Interviewer: A tyrosine stands out beside a patch of greasy side chains on our target, a CBS domain-containing protein from the Bacteroidota/Chlorobiota group.

The target sequence is: MKNIPKVKDIMSKDLFFVSWNDTLRKVLDFIKIEKVRHIPVVEDGKFVGLIDENRVNEYIRKKIYDPEEEIEEAEFSTISDFDYLVKRDVKVLFPEDSILKALELFIKKKGECFPVVDEDFNLLGIVSYIDLLLFMYKDLSEKAN

The starting minibinder is: SSSDSEDERERREEREERRELNRAFTMFLYVMLRRLERQLASGDGSMSPRQRRIVERLRRIVLILMAQIRRIMEEERRAERQ

How do they meet?

Designer: That is the target's Tyr129, contacted by Phe28, Met32 and Arg35 on the binder's first helix. The second helix lies against the target's Ile130, Tyr137 and Leu140. All structures and binding changes here come from a model's assessment of each interface, with nothing measured.

Interviewer: The first mutant changes the binder's glutamate 14 to methionine, phenylalanine 28 to tryptophan and isoleucine 69 to leucine. What happens?

Designer: It is a far poorer predicted binder. Trp28 keeps phenylalanine's neighbors, including the target's Leu103, Phe106 and Tyr129. Leu69 still meets target Leu140, and Met14 only grazes the target's N-terminus. The larger ring may fit badly, but the contacts identify no culprit.

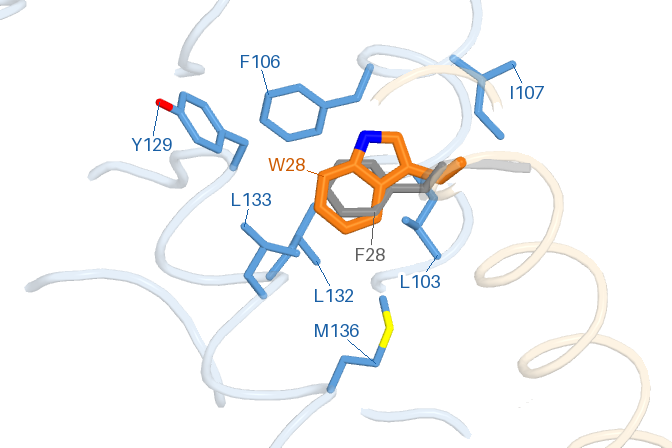
Phenylalanine 28 to tryptophan near target Leu103, Phe106 and Tyr129, with the old side chain gray, the new orange and target residues blue. Here and below, any dashes link polar atoms that lie close in one sampled model; the description keeps to bonds found in a majority of the models.

Interviewer: What about leucine 21 to methionine, methionine 27 to leucine and valine 31 to tyrosine?

Designer: Together they are predicted to weaken binding. Position 21 trades the target's Ile99 for Ile4 and Leu100, position 31 trades Ile107 for Phe106, and Leu27 stays on Ile107. The binder's Ala24 also loses target Leu103, so the helix may sit less snugly.

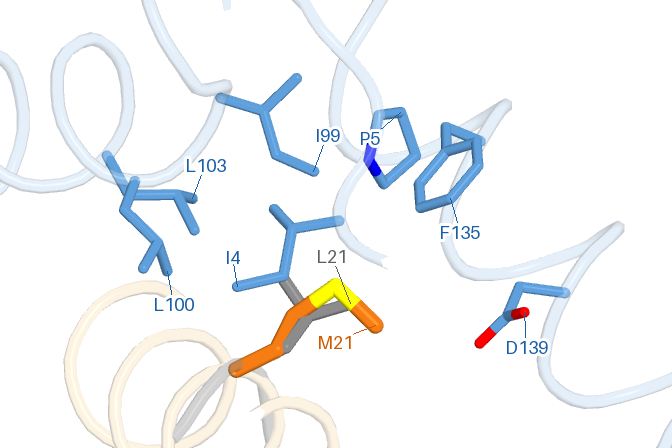
Leucine 21 to methionine, with target Ile4, Ile99 and Leu100.

Interviewer: And phenylalanine 28 to tyrosine, valine 31 to isoleucine and isoleucine 72 to valine?

Designer: Predicted binding is much weaker. The model cannot place this mutant reliably, so there are no new contacts to read. Burying a hydroxyl in the greasy surroundings of position 28 could be costly, but that is conjecture.

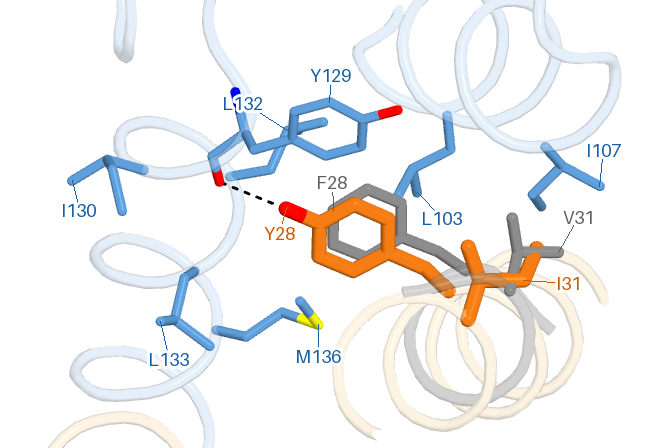
Phenylalanine 28 to tyrosine and valine 31 to isoleucine, with target Leu103, Ile107 and Tyr129.

Interviewer: Arginine 35 to threonine, alone?

Designer: Predicted binding hardly moves. Threonine gives up the salt bridge to the target's Glu112 and the packing on Tyr129, but also removes a positive charge near the target's Arg37. Those effects may cancel.

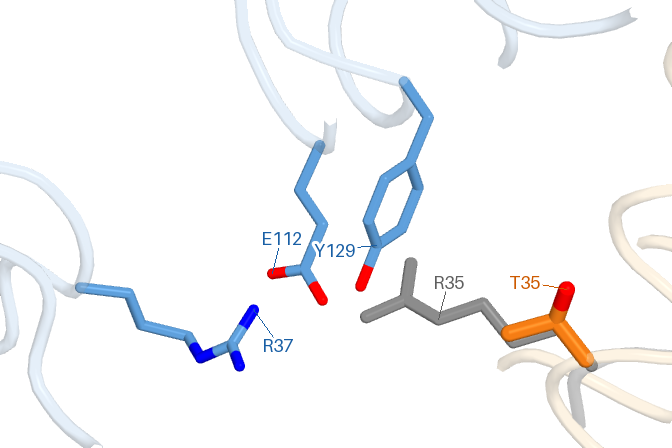
Arginine 35 to threonine, with target Arg37, Glu112 and Tyr129.

Interviewer: On the second helix, how does leucine 65 to serine fare?

Designer: It is predicted to strengthen binding, and this mutant becomes the working design. Leucine rests on the target's Tyr137, whereas serine only brushes Leu133, Tyr137 and Leu140. Packing shifts elsewhere: the binder's Ile61 reaches target Leu133, and its Phe25 leaves Leu103 and Phe135 for Leu140. A smaller side chain may let the helices settle differently.

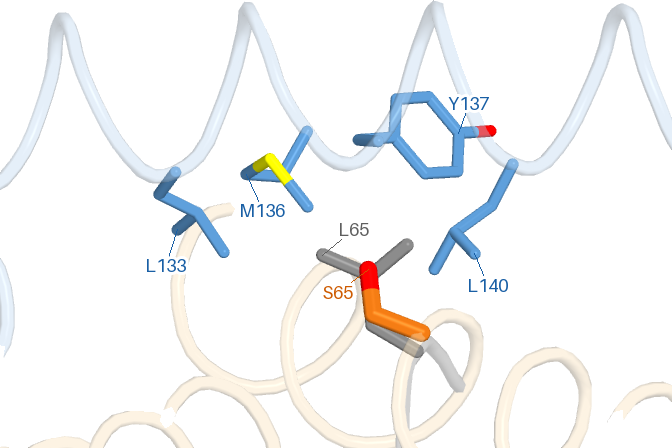
Leucine 65 to serine, with target Leu133, Tyr137 and Leu140.

Interviewer: With that in place, phenylalanine 28 to valine?

Designer: This substitution is predicted to weaken binding sharply. Valine retains the target's Leu103 and Ile107 but loses Phe106, Tyr129, Leu132 and Leu133. It seems too short to span the pocket, and here the loss traces to one position.

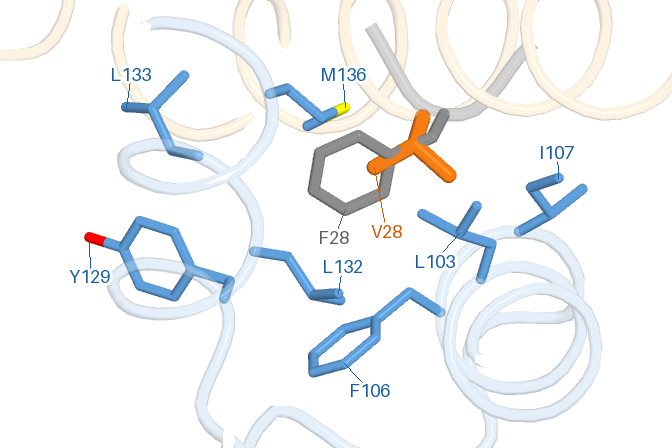
Phenylalanine 28 to valine, with target Leu103, Phe106, Ile107, Tyr129, Leu132 and Leu133.

Interviewer: Arginine 18 to serine, glutamate 20 to arginine and phenylalanine 25 to histidine?

Designer: Predicted binding is about the same. Position 18 loses a faint touch on the target's N-terminus, and position 20 loosens against Leu100. His25 keeps the target's Met136 and Leu140, suggesting that a more polar ring is acceptable there.

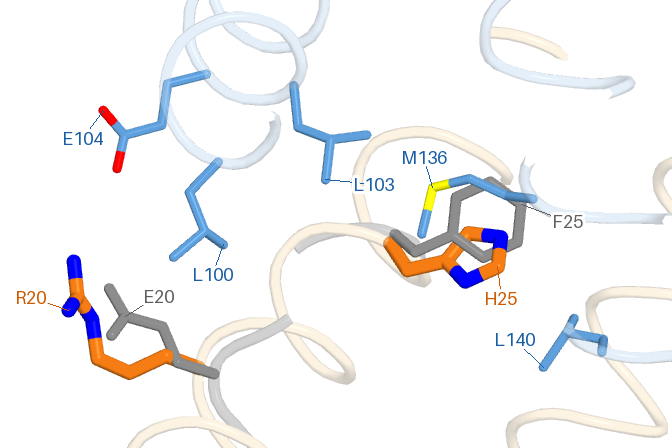
Phenylalanine 25 to histidine and glutamate 20 to arginine, with target Leu100, Met136 and Leu140.

Interviewer: Glutamate 17 to aspartate, phenylalanine 25 to tyrosine and glutamine 68 to leucine?

Designer: This mutant is a better predicted binder and takes over as the working design. Where glutamate simply leans on the target's Ile4, the shorter Asp17 hydrogen bonds to Asn3 and the backbone of Lys2 and Asn3. Tyr25 holds the target's Met136 and Leu140, adds Leu103 and hydrogen bonds to Asp139. Leu68 extends its packing from target Leu140 to Tyr137. Each looks chemically favorable, but their shares cannot be separated.

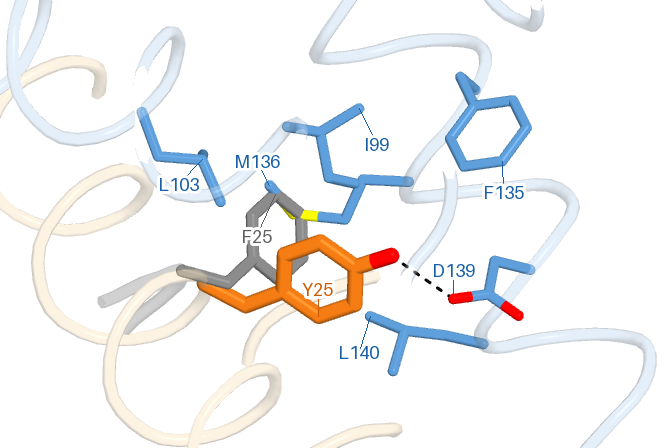
Phenylalanine 25 to tyrosine, with target Leu103, Met136, Asp139 and Leu140.

Interviewer: What does isoleucine 64 to arginine do?

Designer: It leaves predicted binding much as it is. Both residues lie against the target's Tyr137, and arginine's hydrocarbon stem probably stands in for isoleucine.

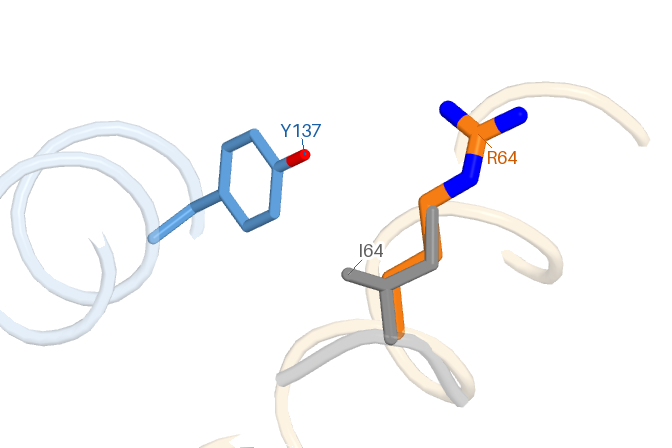
Isoleucine 64 to arginine, with target Tyr137.

Interviewer: Glutamate 75 to glutamine?

Designer: There is no appreciable change in predicted binding. Neither side chain makes lasting contact with the target, so that charge appears to matter little.

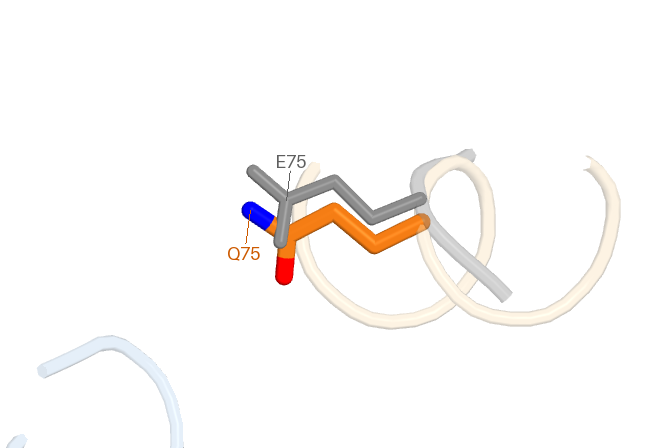
Glutamate 75 to glutamine, with no target residue near enough to draw.

Interviewer: Aspartate 17 to leucine, leucine 29 to arginine and isoleucine 72 to methionine?

Designer: The result is a much poorer predicted binder. Leu17 still meets the target's Asn3 and Ile4, but aspartate's hydrogen bonds are gone. Arg29 brings a charge against the target's hydrophobic Met136. Met72 keeps target Lys143 while losing Leu140 and Ala144, and the binder's Leu68 slips off Tyr137. Any of these could contribute.

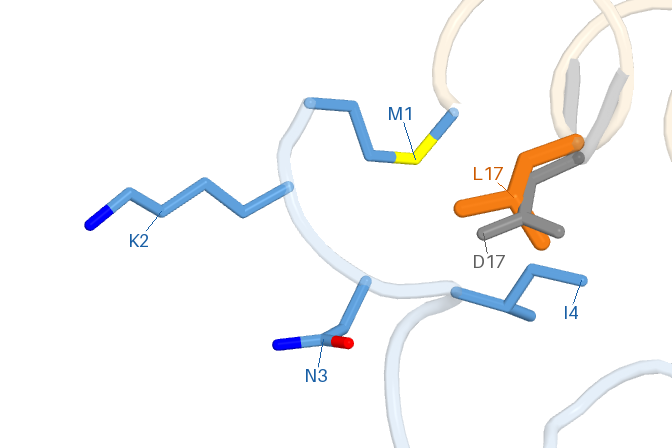
Aspartate 17 to leucine, with target Met1, Lys2, Asn3 and Ile4.

Interviewer: Arginine 18 to glutamine, methionine 27 to glutamine and isoleucine 72 to valine?

Designer: Predicted binding stays roughly level. Position 18 exchanges a salt bridge with the target's Asp139 for a hydrogen bond to Lys143, which may compensate. Gln27 stays on target Ile107, and the shorter Val72 loses Leu140 but keeps Lys143 and Ala144.

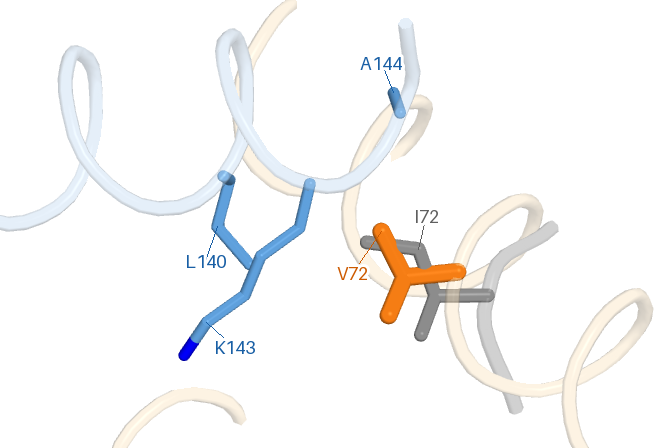
Isoleucine 72 to valine, with target Leu140, Lys143 and Ala144.

Interviewer: Arginine 15 to phenylalanine, valine 31 to alanine and arginine 35 to lysine?

Designer: This mutant is neither a better nor a poorer predicted binder. Position 15 has no stable target contact either way, and position 31 sheds only glancing ones with Phe106 and Lys109. Lys35 preserves the salt bridge to the target's Glu112 and the packing on Tyr129.

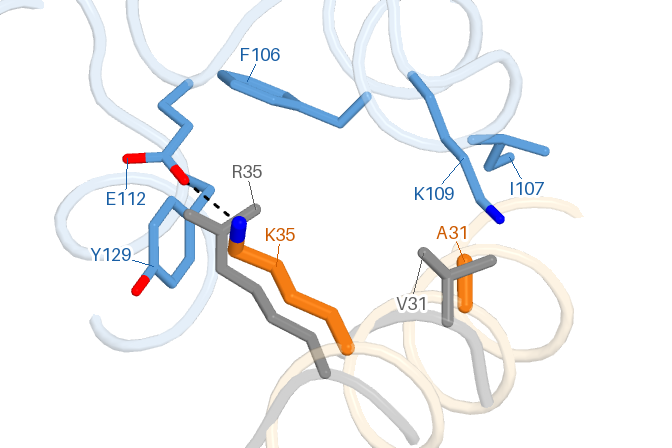
Arginine 35 to lysine and valine 31 to alanine, with target Ile107, Glu112 and Tyr129.

Interviewer: And arginine 35 to lysine by itself?

Designer: Predicted binding is essentially unchanged. Lysine pairs with the target's Glu112 and lies on Tyr129, as arginine does. Given the earlier threonine result, this position seems undemanding.

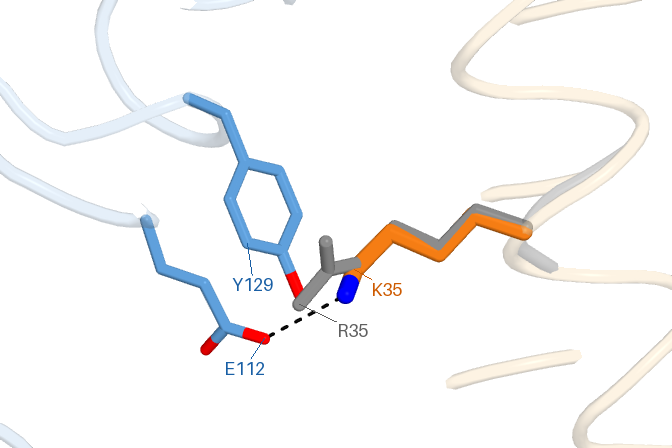
Arginine 35 to lysine, with target Glu112 and Tyr129.

Interviewer: Glutamate 14 to alanine, arginine 18 to lysine and alanine 24 to aspartate?

Designer: They make little difference to predicted binding. Position 14 loses the target's Asn3, and position 18 loses its salt bridge to Asp139. Asp24 reaches beyond target Leu103 to Leu100 and Ile107. Those are unlikely neighbors for a charge, and the contacts don't explain why it is tolerated.

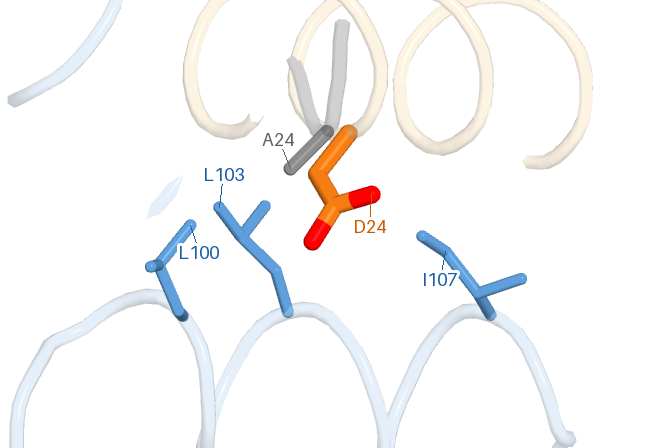
Alanine 24 to aspartate, with target Leu100, Leu103 and Ile107.

Interviewer: Methionine 27 to glutamine alone?

Designer: Predicted binding holds steady. Glutamine, similar in length, lies on the target's Ile107 as methionine does, so this contact apparently accepts a polar tip.

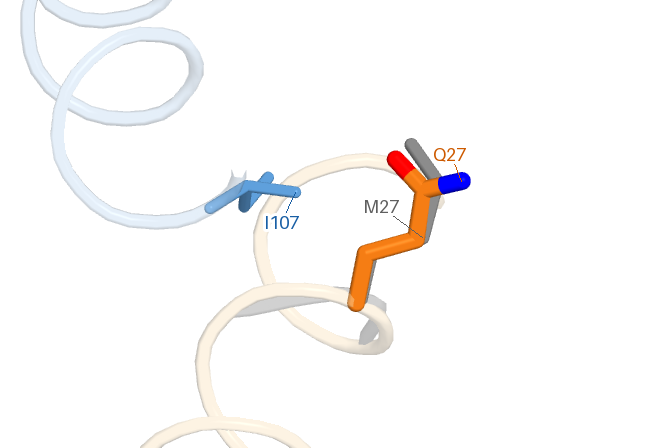
Methionine 27 to glutamine, with target Ile107.

Interviewer: Which design comes out best overall?

Designer: The working design carrying leucine 65 to serine, glutamate 17 to aspartate, phenylalanine 25 to tyrosine and glutamine 68 to leucine. It is a better predicted binder than the start, with a confidently modelled interface.

Its sequence is: SSSDSEDERERREEREDRRELNRAYTMFLYVMLRRLERQLASGDGSMSPRQRRIVERLRRIVLISMALIRRIMEEERRAERQ

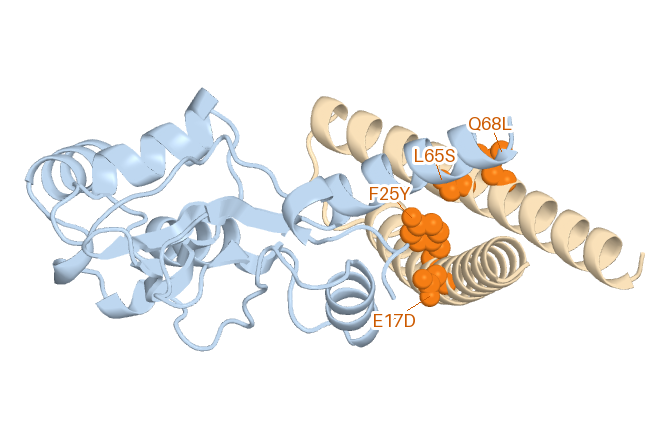
The final complex, with the target pale blue, the binder pale orange and side chains that differ from the start as orange spheres.

Interviewer: So what does this target want from a binder?

Designer: The predictions favor phenylalanine at binder position 28, filling the hydrophobic pocket around the target's Leu103, Phe106, Tyr129 and Leu133. They prefer small serine to leucine at 65. As a group, they favor aspartate at 17 to hydrogen bond with the target's N-terminus, tyrosine at 25 to combine packing with a hydrogen bond to Asp139, and leucine at 68 against Tyr137 and Leu140. Binder positions 18, 27, 35, 64 and 75 look flexible, and neither salt bridge appears essential.

Above all, they argue against shrinking Phe28 to valine. Tryptophan or tyrosine there, methionine at 21 or 72, tyrosine at 31, leucine at 17 and arginine at 29 also deserve caution, though each appears only alongside other substitutions in a poorer predicted binder.